Interviewer: The target is a restriction endonuclease type IV Mrr domain-containing protein from Catenulispora, possibly a single domain of it: MSDALMWSPNNGSGSEATVVEVFSKWLAEQGWELTRLPAHGDYPDIDARHPDGRRLVVEAKGFTRDSSTDLDAGYGQLLRRMKGEPATTYALVVAGTVVRFAQRVPSEVRSALGISLYTVDFTGKVALVDGSPL

The starting minibinder is: DYLAGLTPERRRKLDAEKRKLSLEVARELKAARHALLGGADKMSGREVKRADKEFARFARRALKAWRKKIRRAEDRALQ

In silico complex, binder last:
Amino acid sequence: MSDALMWSPNNGSGSEATVVEVFSKWLAEQGWELTRLPAHGDYPDIDARHPDGRRLVVEAKGFTRDSSTDLDAGYGQLLRRMKGEPATTYALVVAGTVVRFAQRVPSEVRSALGISLYTVDFTGKVALVDGSPL
Amino acid sequence: DYLAGLTPERRRKLDAEKRKLSLEVARELKAARHALLGGADKMSGREVKRADKEFARFARRALKAWRKKIRRAEDRALQ
Repeated sequence: MSDALMWSPNNGSGSEATVVEVFSKWLAEQGWELTRLPAHGDYPDIDARHPDGRRLVVEAKGFTRDSSTDLDAGYGQLLRRMKGEPATTYALVVAGTVVRFAQRVPSEVRSALGISLYTVDFTGKVALVDGSPL
Repeated sequence: DYLAGLTPERRRKLDAEKRKLSLEVARELKAARHALLGGADKMSGREVKRADKEFARFARRALKAWRKKIRRAEDRALQ
């Protein structure tokens, strides 16, 4: 089990792996089924399907040495995956400590791109910053 | 800060202009993604990585220009 969050006095800094784990658990609690993804290849961090036919594609970002660049890359990664599939929505999920870097792309631009923004904090709480709720 | 003095009418007009500018930059980003990565299923992993970096550079420039346009729109709203 990762102890990365336990090292920091501010656990909101969380690693990408922790962000993925927390958000995946949150999705499962709401009935989403997580697609098993190969360890290698060009795949999203999370690919989830709901029994009602919806699909959610997610890129996750945690705290890093260059969070500003990593968040910009996250938008590009999501845009690359948008192929017009039916019933599919797209989200960027970030540790709360780096959300300000994701917000360098303003909510108006995120809305126009069709990207929802979520945060995960150190308590495992998931919050929608803006976009379509699940 | 200095935008707090706008009348409701001027605020509404500013918000509409910001929305228009935001739609424009979103269209530019989507077009750049298509131009650089529209054939990604036919590209090597190395080619995809290069195209991703080129997209990121384009996006940074486009958002910088967008921010300048927003600032100019805000300045006009105060006149």

Designer: All structures and binding outcomes here are computed, and none has been measured.

Interviewer: Is the L63E design predicted to be a stronger or weaker binder than the starting one?

Designer: Weaker, by prediction. L63, in the binder's second helix, only grazes the target's V105, and with glutamate no reliable bound arrangement emerges. A charge may be unwelcome beside that nonpolar residue.

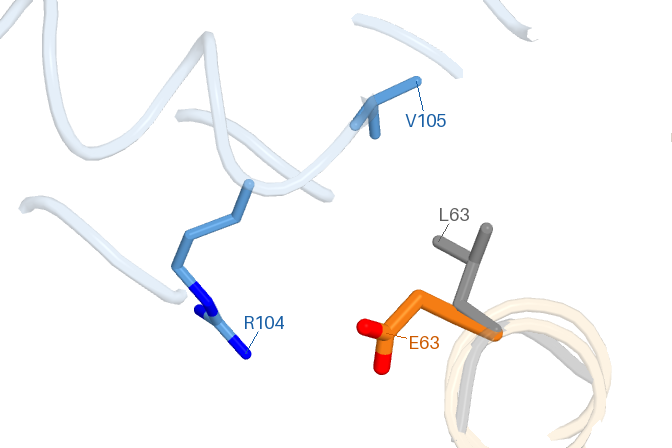
L63E laid onto the earlier pose, with the old side chain gray, the new one orange and the target's R104 and V105 blue. In every panel, a dashed line is a polar contact in that particular model; the text goes by what most predictions agree on, which may be fewer bonds.

Interviewer: Should L29I be considered a downgrade?

Designer: Yes, a predicted downgrade. L29, in the first helix, rests against the target's L113, while the isoleucine design cannot be placed with confidence. Isoleucine is just as hydrophobic but branches nearer the backbone, so shape may matter.

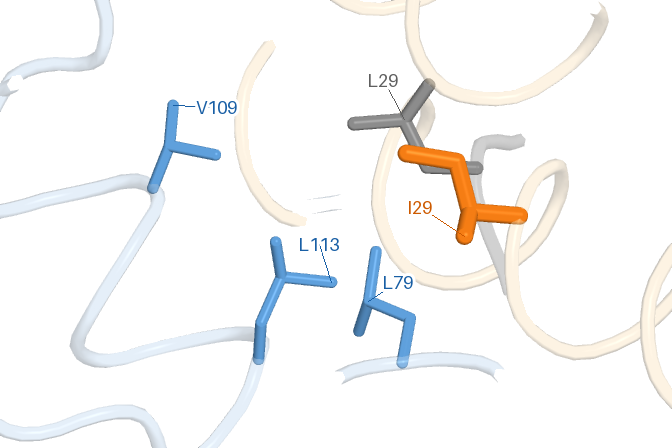
L29I with the target's L79, V109 and L113.

Interviewer: Is H34F predicted to bind less well?

Designer: No, better binding is expected. Neither side chain at this first-helix position holds a steady target contact, so the effect may be indirect. The binder's K30 picks up the target's L79, L37 reaches G76, and D52 meets A73 while losing its salt bridge to R80. H34F is carried forward.

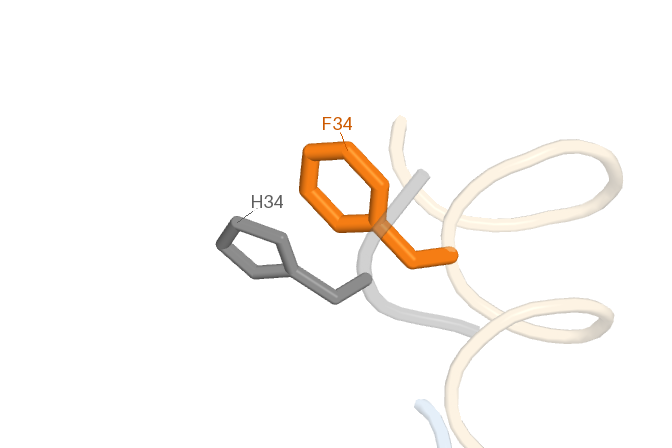
H34F, with no target residue near enough to be drawn.

Interviewer: Does R33K improve the modelled binding?

Designer: No, it is a large predicted regression. R33, in the first helix, lies against the target's L79 and R80 and hydrogen-bonds to the L79 backbone. Lysine keeps the charge but yields no dependable complex, so positive charge alone seems insufficient.

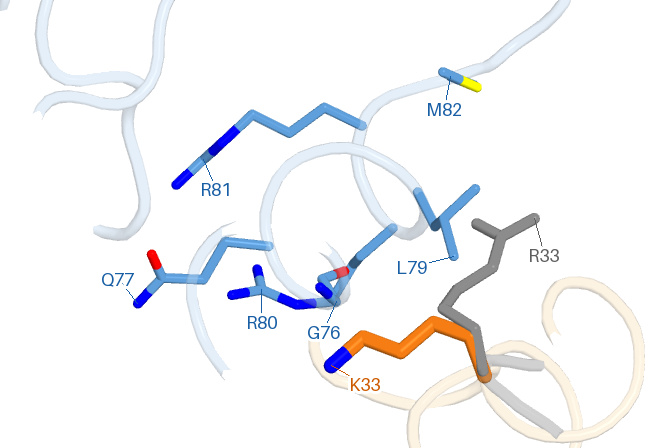
R33K with the target's G76, L79, R80 and M82.

Interviewer: Is D52E predicted to be stronger or weaker than the running best?

Designer: Much weaker, in the prediction. D52, in the second helix, touches the target's A73. Glutamate adds just one carbon, yet the binder's placement becomes uncertain, and the contacts don't reveal why.

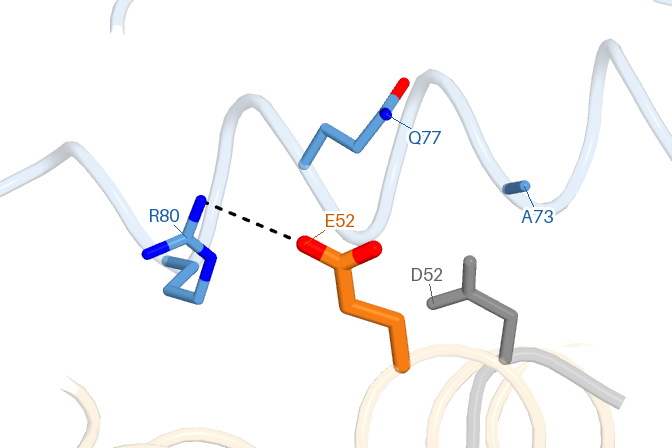
D52E with the target's A73, Q77 and R80.

Interviewer: Would you call K30R a downgrade?

Designer: Yes, a large computed one. K30, in the first helix, leans on the target's L79 and L113, and the arginine design has no trustworthy pose. Its broad, charged tip may fit poorly by those leucines.

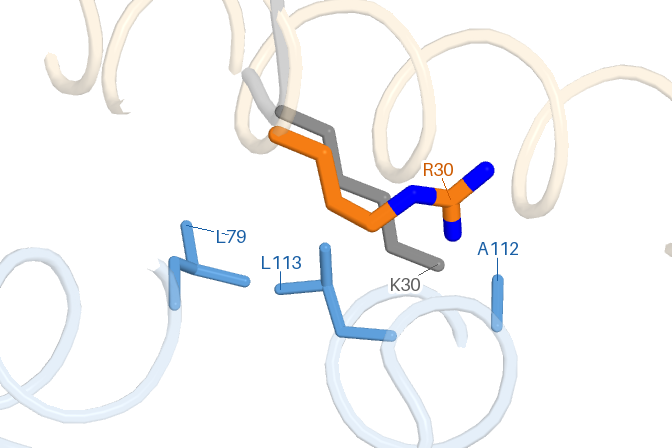
K30R laid onto the earlier pose, with the target's L79, A112 and L113.

Interviewer: Is weaker binding expected from D52E together with A59L?

Designer: No, far better binding is predicted. In the second helix, A59 has no steady contact, whereas L59 reaches the target's D72, Y75 and V105. E52 trades A73 for a hydrogen bond with the target's Q77, and the binder's L37 gains R80 while W66 loses E108.

Since D52E alone fares badly, A59L makes the difference, probably by filling space that alanine leaves empty. Whether E52 helps alongside it is unresolved. Both changes are kept.

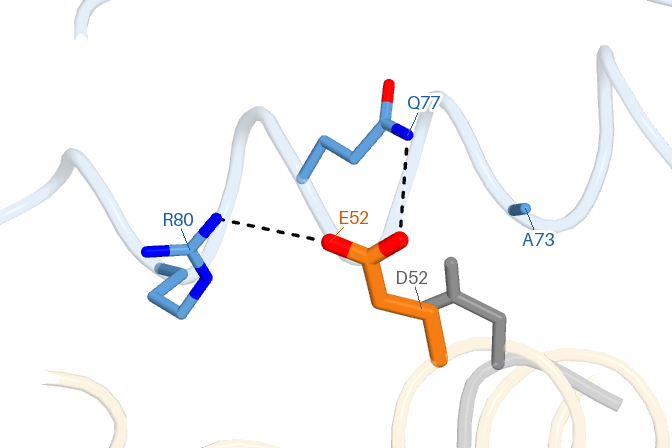
The D52E change of the pair, with the target's A73, Q77 and R80.

Interviewer: Does R33Q represent an improvement?

Designer: Yes, a predicted improvement. Glutamine gives up arginine's hydrogen bonds to the target's L79 and M82 backbone, but stays against L79 and R80 and adds G76. The binder's W66 regains E108, while L59 loses Y75. Given the lysine result, a shorter, uncharged side chain may sit more easily beside the positive R80. This becomes the running best.

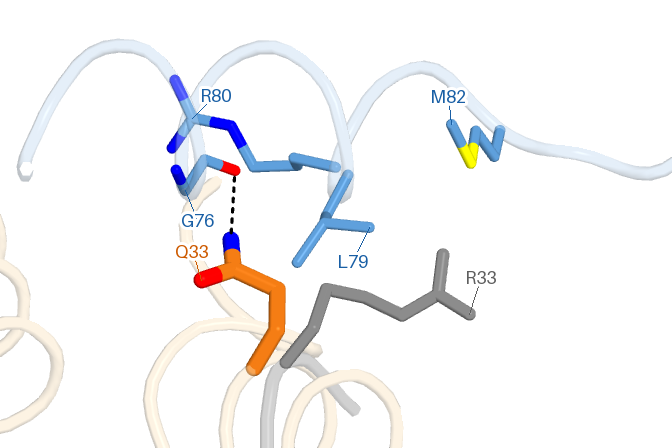
R33Q with the target's G76, L79, R80 and M82.

Interviewer: Does L63Y come out stronger or weaker in the prediction?

Designer: Weaker, as modelled. In the running best, L63 nestles against the target's V105, P106 and V109. Tyrosine adds a hydrogen bond to R104 but loses V109, and the binder's L23 lets go of A112. The new bond apparently cannot make up for leucine's fit.

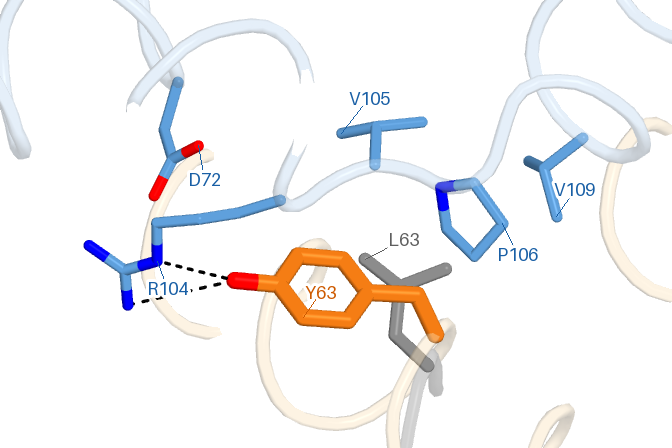
L63Y with the target's R104, V105, P106 and V109.

Interviewer: And is L63A a downgrade?

Designer: Yes, a downgrade is predicted. Alanine gives up leucine's close fit and merely brushes the target's R104 and P106, although the binder's L59 gains Y75 and R67 gains P106. Taken with glutamate and tyrosine, this suggests a site for a medium-sized hydrophobic side chain.

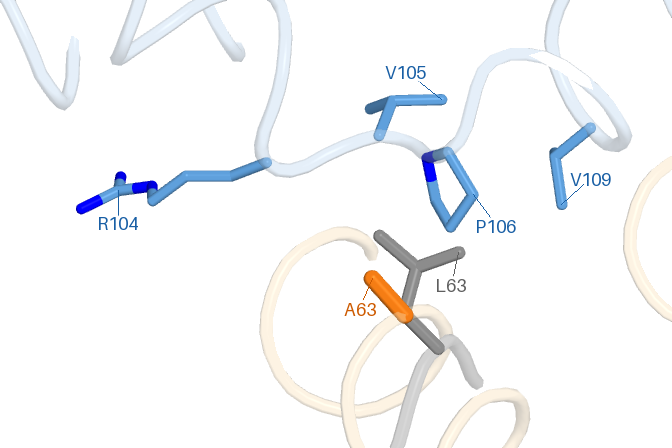
L63A with the target's R104, V105, P106 and V109.

Interviewer: Is L59N expected to bind less well?

Designer: Yes, weaker binding is predicted. Leucine lies against the target's D72 and V105. Asparagine, similar in size but polar, hydrogen-bonds to D72 and leaves V105. Nonpolar contact seems worth more here than that bond.

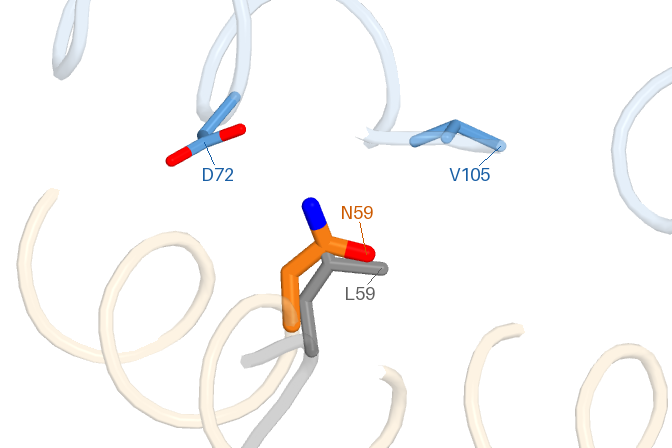
L59N with the target's D72 and V105.

Interviewer: Is A26Q an improvement?

Designer: No, the prediction is a large regression. Both side chains at this first-helix position touch the target's A112 and L113, but with glutamine the binder's L23 loses A112 and K30 loses L113. The larger residue probably wedges the helix away.

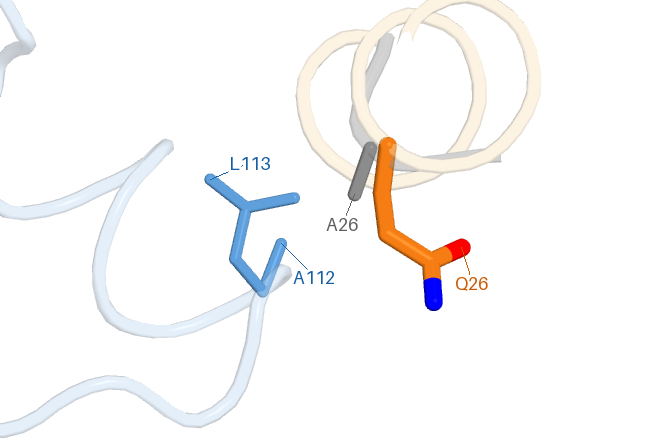
A26Q with the target's A112 and L113.

Interviewer: As modelled, is R60Y a stronger or weaker binder?

Designer: Neither, it is predicted to be about on par. R60, in the second helix, forms a salt bridge with the target's D72 but also sits near the positive R104. Tyrosine makes no lasting contact, so losing an attraction and a repulsion together may even out. R60 stays.

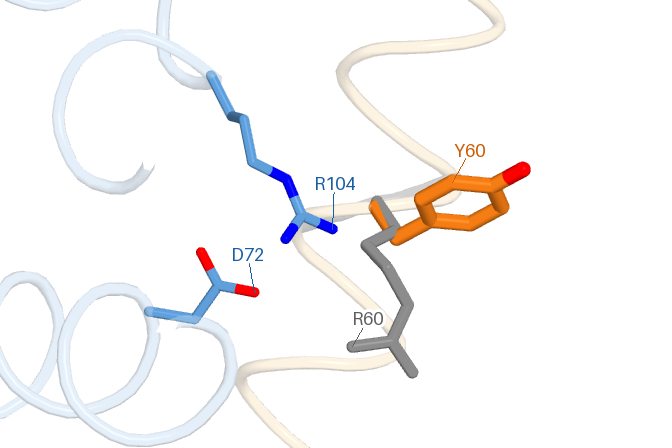
R60Y with the target's D72 and R104.

Interviewer: Should Q33A count as a downgrade?

Designer: No, as a predicted upgrade. Alanine keeps the target's G76 and L79 and drops R80. The binder's F55 gains D72, and its D41 comes up against the target's D42 despite their like charges. Glycine has no side chain, so a small residue facing G76 may let the helices settle closer. A33 is carried forward.

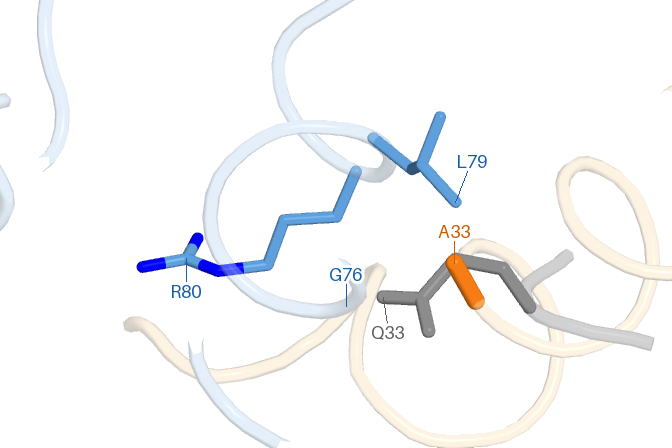
Q33A with the target's G76, L79 and R80.

Interviewer: Would R67E be expected to bind less well?

Designer: No, comparable binding is expected. R67, in the second helix, hydrogen-bonds to the backbone of the target's R104. Glutamate has no consistent contact, and the binder's W66 loses E108. Those interactions appear dispensable, and the running best is unchanged.

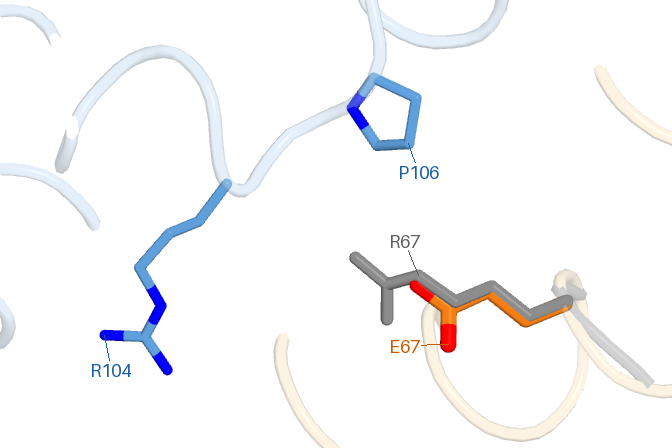
R67E with the target's R104 and P106.

Interviewer: Does R60E improve predicted binding?

Designer: No, computed binding is neither better nor worse. The charge reversal swaps partners: glutamate forms a salt bridge with the target's R104 and now faces a like charge in D72. The binder's W66 again loses E108. As with tyrosine, this mixed-charge spot shows little preference, so R60 remains.

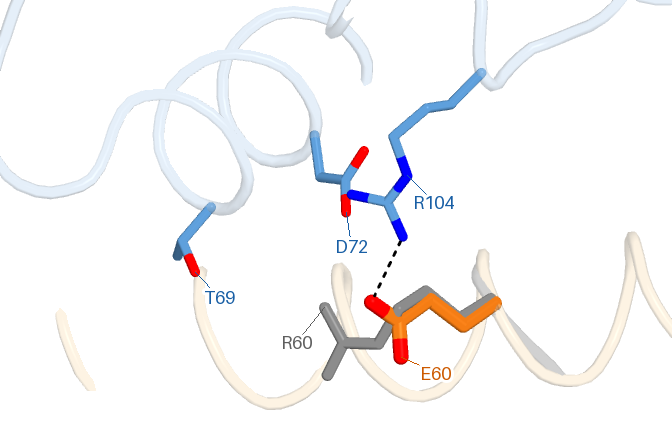
R60E with the target's T69, D72 and R104.

Interviewer: Is D41K computed to be stronger or weaker?

Designer: About level, by prediction. Lysine, in the binder's loop, still touches the target's D42 and removes the like-charge pairing, but forms no salt bridge. Water may screen the charges where these loops meet. D41 stays.

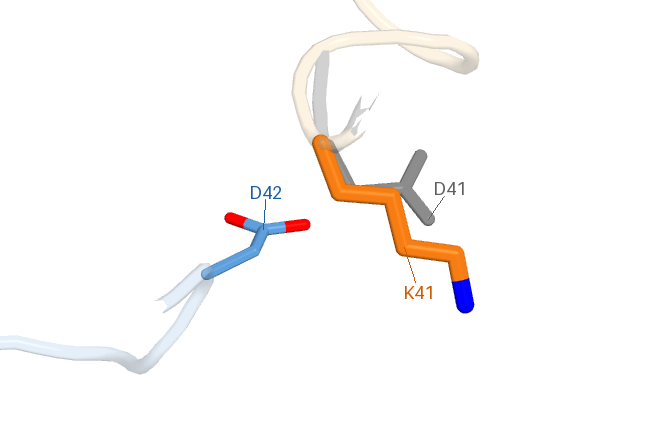
D41K with the target's D42.

Interviewer: Is K30L a step down?

Designer: No, essentially a lateral move in the prediction. Leucine keeps the target's L79 and exchanges L113 for M82, while the binder's F34 gains K83. Lysine's carbon chain may be doing the work, which leucine can match and arginine, with its broad tip, apparently cannot. K30 is retained.

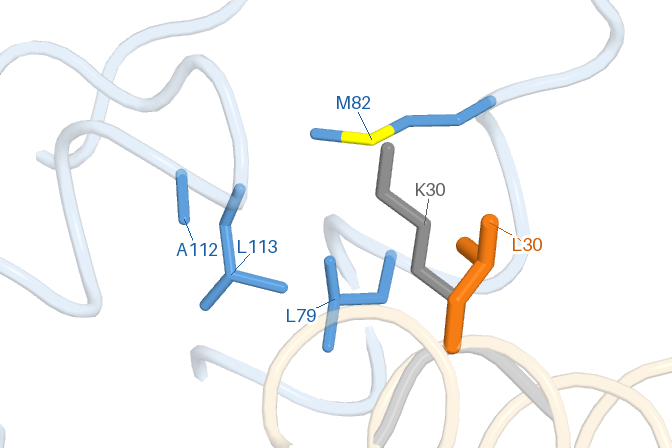
K30L with the target's L79, M82, A112 and L113.

Interviewer: Is weaker binding predicted for L23M with L29K?

Designer: Yes, much weaker binding is expected. In the first helix, M23 keeps leucine's contact with the target's A112, and K29 touches V109 as well as L113. However, the binder's F55 loses L79 and W66 loses E108. A charge against that hydrophobic surface is a plausible cause, but neither change appears alone, so the blame cannot be assigned.

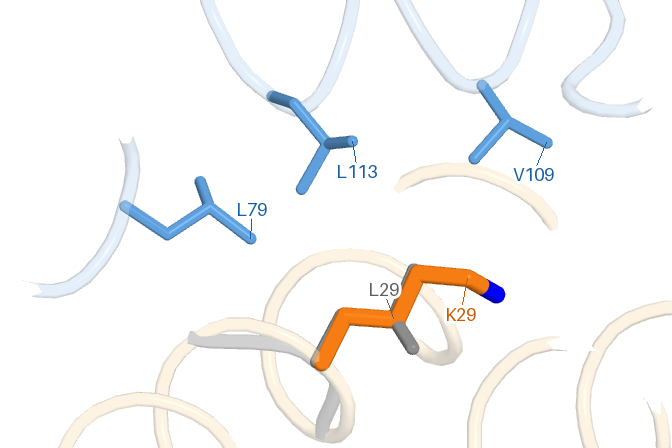
The L29K change of the pair, with the target's L79, V109 and L113.

Interviewer: Which design is best overall?

Designer: The one carrying R33A, H34F, D52E and A59L. It has a confident modelled interface and is predicted to bind far better than the start: DYLAGLTPERRRKLDAEKRKLSLEVARELKAAAFALLGGADKMSGREVKRAEKEFARFLRRALKAWRKKIRRAEDRALQ

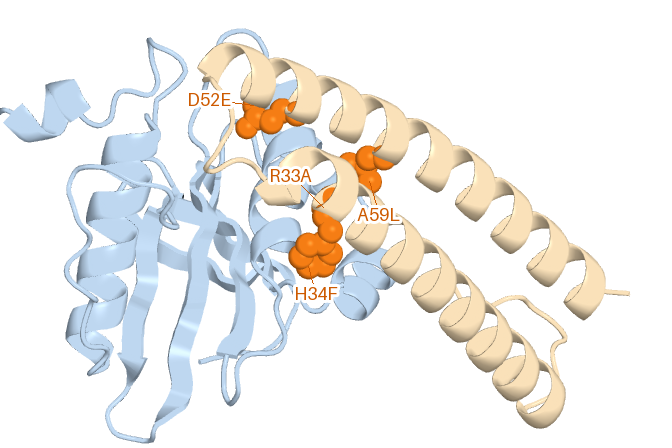
The whole final complex, with the target pale blue, the binder pale orange and the side chains that differ from the start as orange spheres.

Interviewer: What does this target want from a binder?

Designer: The predictions favor two helices fitted closely to a largely nonpolar surface. In the second helix, they favor leucines at 59, against the target's D72 and V105, and at 63, against V105, P106 and V109. The binder's F55 and W66 flank these with aromatic contacts, though neither is varied, and E52 bonds to the target's Q77 but succeeds only in the company of L59.

In the first helix, they favor alanine at 26, facing the target's A112 and L113, and at 33, facing G76 and L79. Leucine suits 29, lysine or leucine suits 30, and phenylalanine suits 34, which ends up against the target's R80.

They disfavor bulk at 26, long positive side chains at 33, arginine at 30, and giving up leucine's fit for a hydrogen bond at 59 or 63. Even conservative swaps such as L29I can be costly, while the charge changes at binder positions 41, 60 and 67 make little predicted difference.